# Designing a minibinder for a YpoC-like domain

The target was a YpoC-like domain-containing protein from Bacillaceae. Its site was largely helical, combining aromatic residues with charged and polar ones, and bordered by arginine-bearing loops.

Target sequence: MRGPITCSIPEELKHPLFFSGEDAVISPAALQDRGIAGVNPYFAYELLYWNGLNGYRPWEADQLSLVEIFSHWKRINQKAGLLFSDRKAEDACIYMIEGLSLFFSALFWLNNKPVSLKNWEAAIESFPFKPVNTSDRLSFIFFRPGLYHSYVQLAELFAELEKLYYKKEILSKKTSKHQA

Starting minibinder, 75 residues: MRRLWRRVSRKLERLYPELARAPDAEAAFEDLMRRRPAMADYLEALSDEEFDEKGERFIEDLAELLEEELRARNR

A model of the two together, with the target as the first chain:
Amino acid sequence: MRGPITCSIPEELKHPLFFSGEDAVISPAALQDRGIAGVNPYFAYELLYWNGLNGYRPWEADQLSLVEIFSHWKRINQKAGLLFSDRKAEDACIYMIEGLSLFFSALFWLNNKPVSLKNWEAAIESFPFKPVNTSDRLSFIFFRPGLYHSYVQLAELFAELEKLYYKKEILSKKTSKHQA
Amino acid sequence: MRRLWRRVSRKLERLYPELARAPDAEAAFEDLMRRRPAMADYLEALSDEEFDEKGERFIEDLAELLEEELRARNR
């Protein structure tokens, strides 16, 4: 119970950028303090959810986890930016993949959904809180995460999403005040 | 589109002249941008200053993508 959890990678999360095998191992440390699991494994909260296991569900919570995602992205952005600046695009790919995972988490949780990579382009079409042309921009980043344009687009997507987060937070505060 | 190709082709001619002069280069670029409309919109929205600041890096990306497009058209 206190050891790592091994579970299958559900159809909703299967993608070769994020998972190379059929199973994932989730350490208890990856889920502590409502933190972001980062890169090992990607989508740890959704892994539990789609496997029918108990766990924290940030997409149903007060969205403070998005602040942690934006803070984490800031650190990754600095690393990726330096690597692209030094023309080390291949070295930047690991940070681009991590950034993609964080962006999907932030985007879906902002719209009160767990991440699903299955038919994600169609799912995003219905989202009220999303950057302009999100699906096409993400599709290109998936296609070529090592291109400078992909890095620029990912950084722009994060900046746009953070603005939408604060807009939604302001509206949510007005609604909560009226209900109180 | 013609304005974007004009901007791109000027830098391609300096940095990748053989690619810029390839037969069908403009048509291949137009097909690439048609398949990637958000990328085309982003690049068209850049000011001249922004395009110049990012230019060599964007041109390296675009040259790679354009070369792949030209190879695909010759199959």

All structures and binding changes here were computational predictions rather than observations. Each round made one or more swaps in the parent sequence, the best design up to that point.

## 1. L15F, R36H, R57M and F58A

Together, L15F, R36H, R57M and F58A were flagged for a predicted affinity loss. Binder L15 had no steady target contact, but R36 had rested on target F140, R57 had hydrogen-bonded to the backbone of target F84 and S85, and F58 had packed against target Y148 and H149. The variant could not be placed reliably, and no single swap could be blamed.

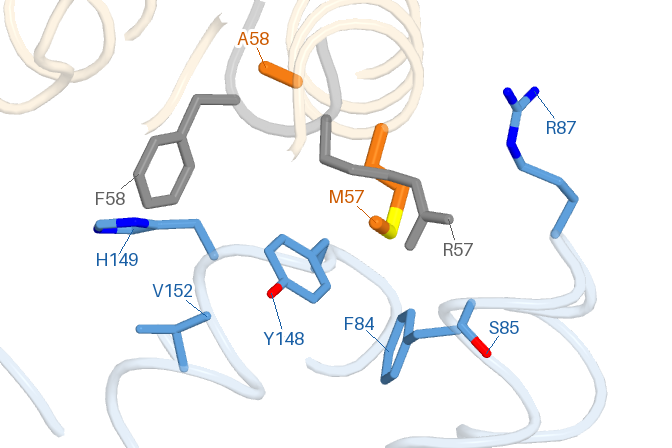
R57M and F58A near target F84, S85, Y148 and H149, with old side chains gray, new ones orange and target residues blue. In every panel, a dashed line is a polar contact in that particular model; the discussion ignores those that don't recur across predictions.

## 2. R57K

R57K made predicted binding weaker and left the pose uncertain. Lysine kept the positive charge close to target R87 but lacked arginine's flat, hydrogen-bonding tip, so it probably suited the target's F84–S85 backbone and Y148 ring less well.

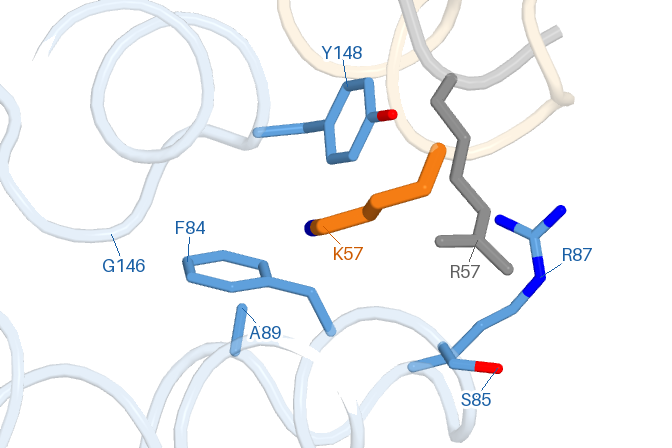
R57K overlaid on the parent's pose, near target F84, S85, R87 and Y148.

## 3. F58Y

On a quick pass, F58Y seemed binding-neutral in the model. This helix 5 ring still lay against target Y148 and H149. A new hydrogen bond to H149 brought no clear benefit, so F58 stayed.

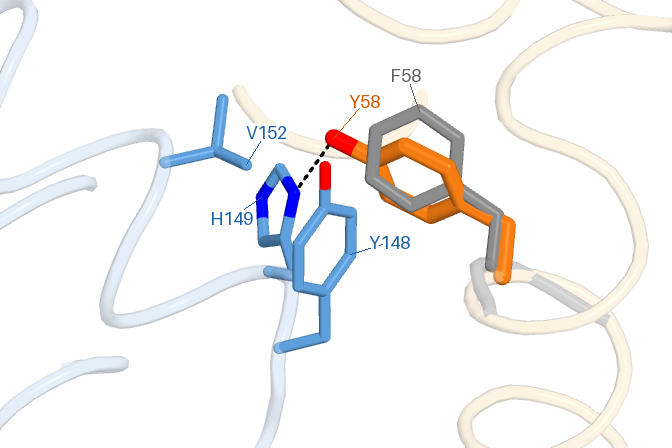
F58Y beside target Y148, H149 and V152.

## 4. R35D

R35D was expected to leave the complex about as strong as before. In helix 3, arginine had only grazed target D136, and aspartate made no lasting contact, which probably explained why reversing the charge mattered so little. The swap was not kept.

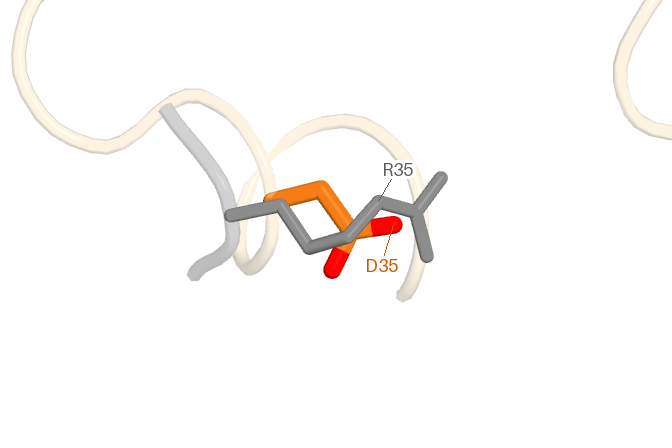
R35D, with no target residue close enough to be drawn.

## 5. E60Q

I'd call E60Q a predicted loser for binding the target. Binder E60, in helix 5, had formed a salt bridge with target R87. Glutamine has a similar shape but no charge, so the loss suggested that charge mattered, although the new pose was unresolved.

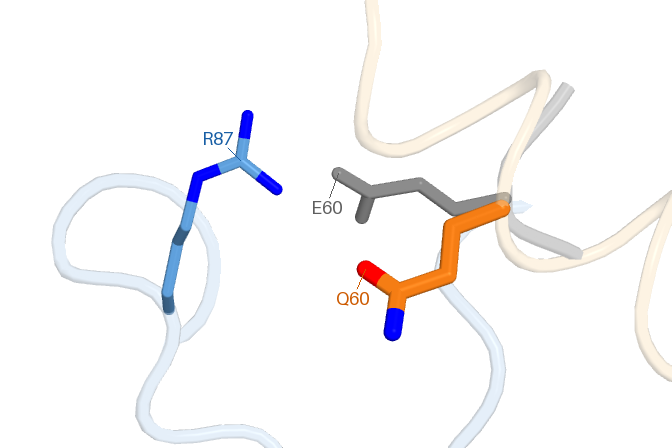
E60Q overlaid on the parent's pose, beside target R87.

## 6. Y42A

Y42A was flagged for a predicted affinity gain and entered the parent sequence. In helix 4, tyrosine had pressed against target H149, V152 and Q153, whereas alanine only brushed H149 and Q153. Binder A38 now packed against target R137, and binder L65 against target F143 and R144, though binder E56 lost its salt bridge to target R87. Removing tyrosine may have let the helices settle more favorably.

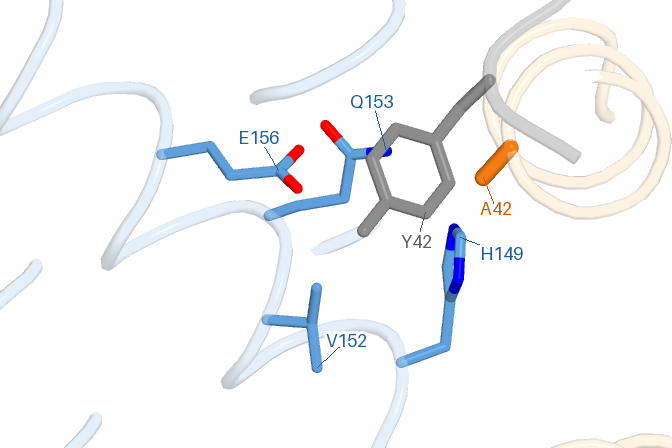
Y42A facing target H149, V152, Q153 and E156.

## 7. E60D

E60D made computed binding weaker. Aspartate kept the salt bridge to target R87, and binder E56 regained its own, but binder L65 lost contact with target F143. The shorter acid may have shifted helix 5, though the contacts did not fully explain the loss.

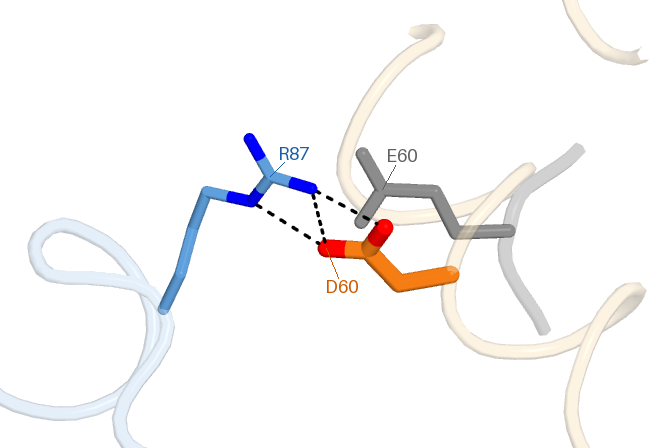
E60D beside target R87.

## 8. D61L

At first look, D61L seemed to hurt predicted binding badly. Binder D61, in helix 5, had nestled against target L147 and Y148 while hydrogen-bonding to the backbone of Y148 and H149. Leucine's side chain cannot accept those bonds, a likely reason why no dependable pose emerged.

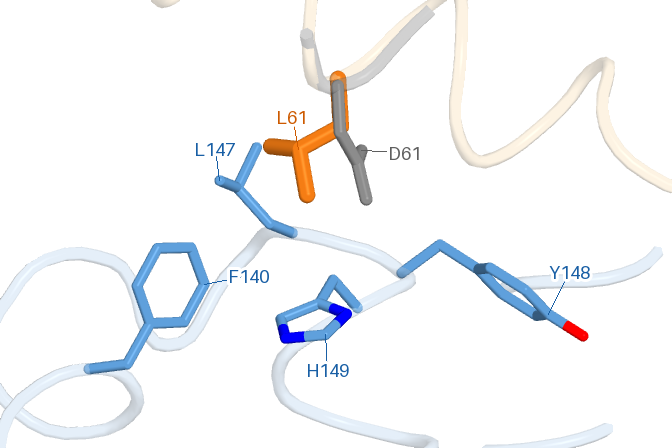
D61L overlaid on the parent's pose, near target F140, L147, Y148 and H149.

## 9. E64R

E64R was expected to weaken the complex greatly. In the parent sequence, E64 of helix 5 merely skimmed target L147, although it had paired with target R144 in the starting design. Arginine might have been repelled by R144, but the variant's placement was too uncertain to tell.

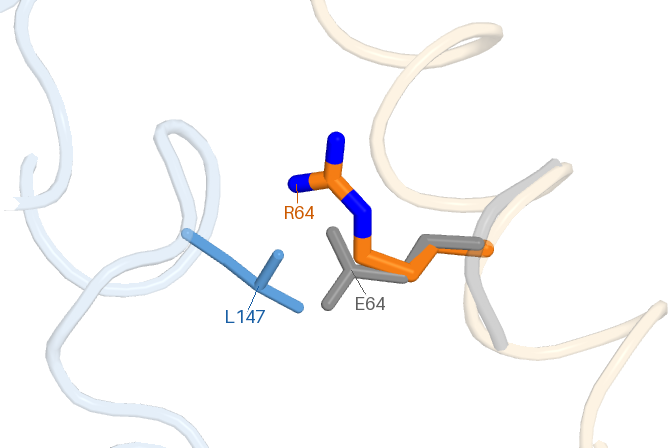
E64R near target L147.

## 10. A38G

I'd count A38G as a predicted loser for binding. Binder A38 had tucked against target D136 and R137. Glycine removed that methyl group and may have loosened helix 4, and the model found no convincing pose.

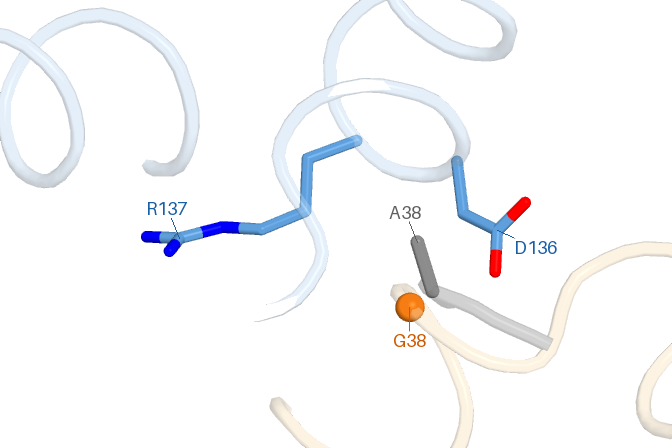
A38G beside target D136 and R137.

## 11. A38K

A38K was flagged for a large predicted affinity loss. Its contacts could not be established, but a long, positive side chain probably fitted poorly where alanine had sat so close to target R137.

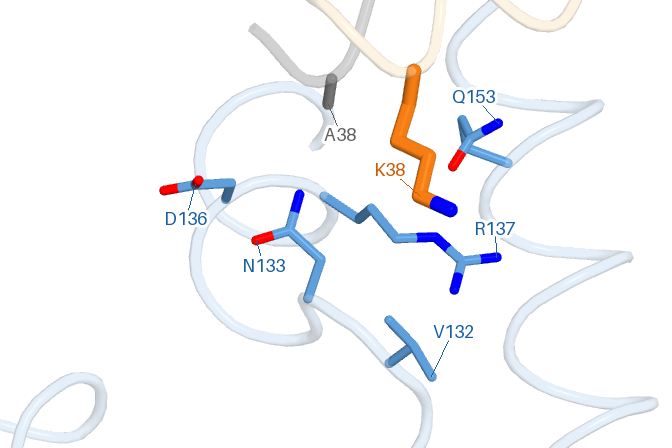
A38K near target N133, D136, R137 and Q153.

## 12. P37H, D41W, E60D and E64Q

Combined, P37H, D41W, E60D and E64Q made modelled binding far weaker, with no trustworthy pose. Binder P37, D41 and E64 had lightly touched target D136, N133 and L147, respectively, while E60 had paired with target R87. E60D had already been unfavorable alone, but the other swaps' shares were unknown.

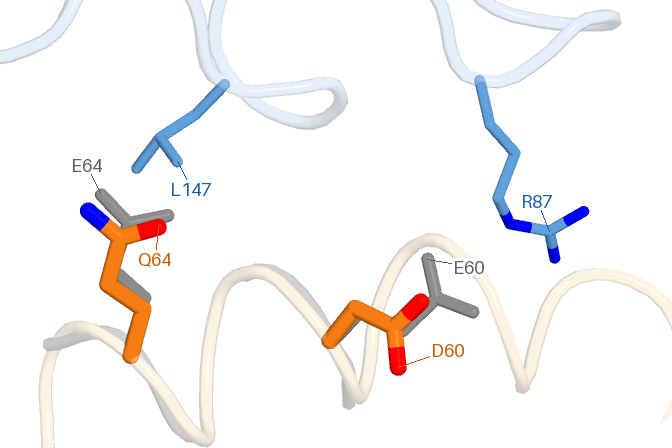
E60D and E64Q overlaid on the parent's pose, near target R87 and L147.

## 13. F58V

On a quick pass, F58V seemed to hurt predicted binding and left the pose in doubt. Phenylalanine had spanned target Y148, H149 and V152. Since tyrosine had been tolerated, valine probably lacked the reach and flat face of a ring.

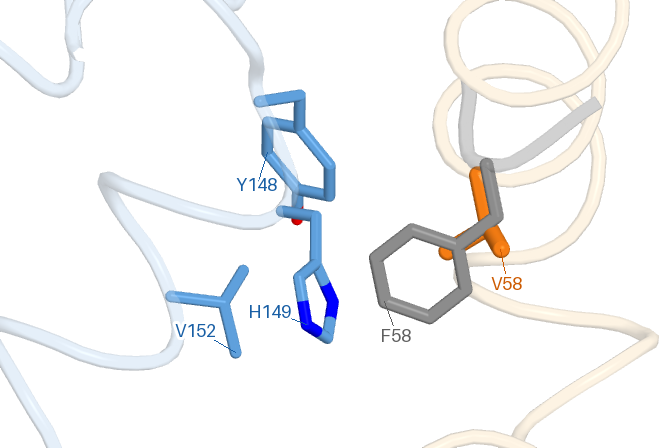
F58V beside target Y148, H149 and V152.

## 14. A38Y

A38Y was expected to weaken the complex sharply. No reliable arrangement was found, but after the lysine result, a second bulky residue faring badly suggested little room against target D136 and R137.

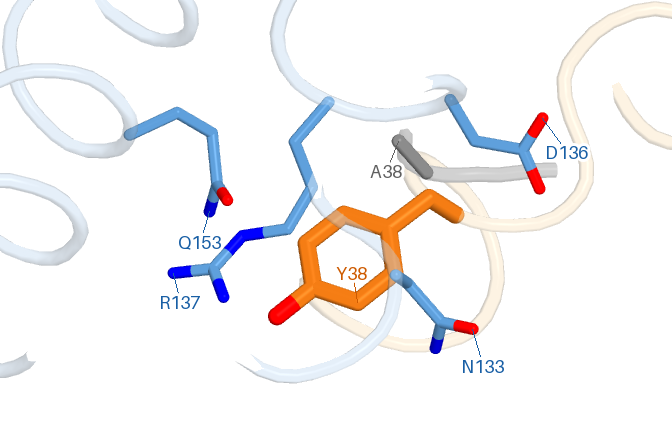
A38Y near target N133, D136, R137 and Q153.

## 15. P37A

I'd call P37A a heavy loser for predicted binding. Binder P37 had only grazed target D136, and the variant's pose was unclear, so contacts did not explain the result. Proline may have set the geometry at the start of helix 4.

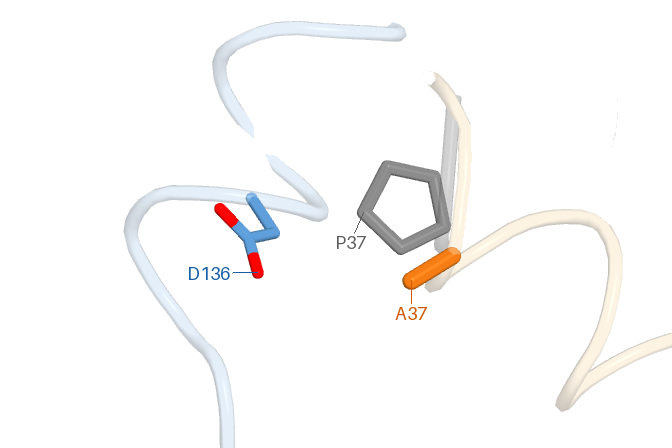
P37A near target D136.

## 16. D41R

D41R was flagged for a large predicted affinity gain and joined the parent sequence. In helix 4, aspartate had scarcely reached target N133. Arginine packed against it and formed a salt bridge with target D136, against which binder P37 now also packed. Replacing a like charge with a longer, complementary one probably drove the gain.

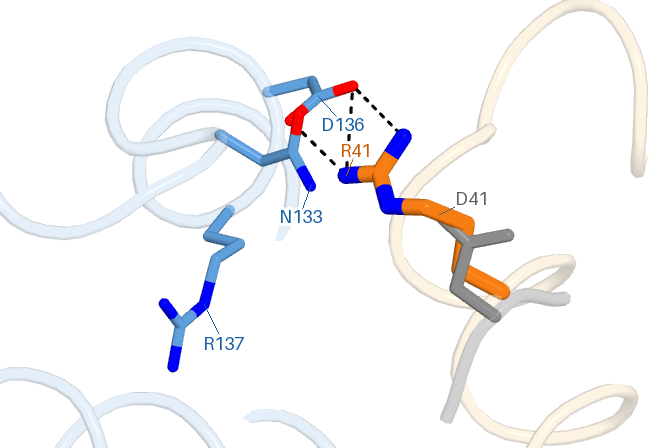
D41R near target N133, D136 and R137.

## 17. L15E, A38S, A42W and R57H

Together, L15E, A38S, A42W and R57H made predicted binding stronger, and all were kept. Binder position 15 still had no steady target contact. S38 retained alanine's packing against target R137, reached Q153 and hydrogen-bonded to H149. W42 covered target H149 and V152, where alanine had made little contact. H57 gave up arginine's hydrogen bond to the target F84 backbone but formed one with R87, removing a like-charge pairing while still resting on Y148.

Binder M39 also gained a backbone hydrogen bond to target H149, while binder F58 lost its packing against Y148 and H149. No swap could be credited alone, but W42 suggested that position 42 did not simply need to be small.

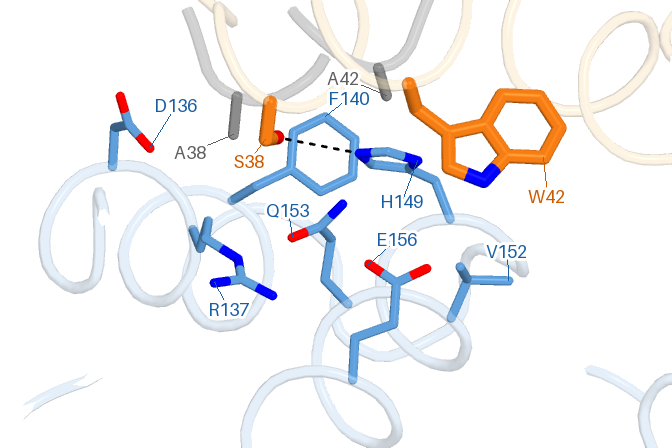
A38S and A42W near target R137, H149, V152 and Q153.

## What the target wants from a binder

The best design came from round 17 and differed from the start by L15E, A38S, D41R, Y42W and R57H. Its interface was confidently modelled, and its predicted binding was far stronger than the starting design's.

Final sequence: MRRLWRRVSRKLEREYPELARAPDAEAAFEDLMRRRPSMARWLEALSDEEFDEKGEHFIEDLAELLEEELRARNR

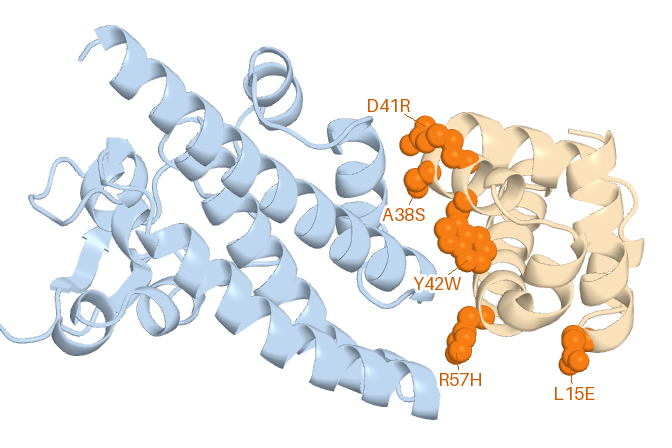
The final complex, with the target pale blue, the binder pale orange and side chains that differ from the start as orange spheres.

On binder helix 4, the predictions favored proline at 37, alanine or possibly serine at 38, and arginine at 41 to pair with target D136. At 42, alanine beat tyrosine, while tryptophan was supported only in combination.

On helix 5, they favored aspartate at 61 for the target's Y148–H149 backbone and glutamate at 60 for target R87. Position 57 accommodated arginine or, in combination, histidine. An aromatic ring was preferred at 58, at least before the last round. Binder R36, M39 and L65 packed around target F140, while binder E56 and E68 paired with target R87 and R144, though none of these was varied alone.

The predictions argued against replacing P37, putting glycine or bulk at 38, lysine at 57 or valine at 58, shortening or neutralizing E60, and placing leucine at 61 or arginine at 64.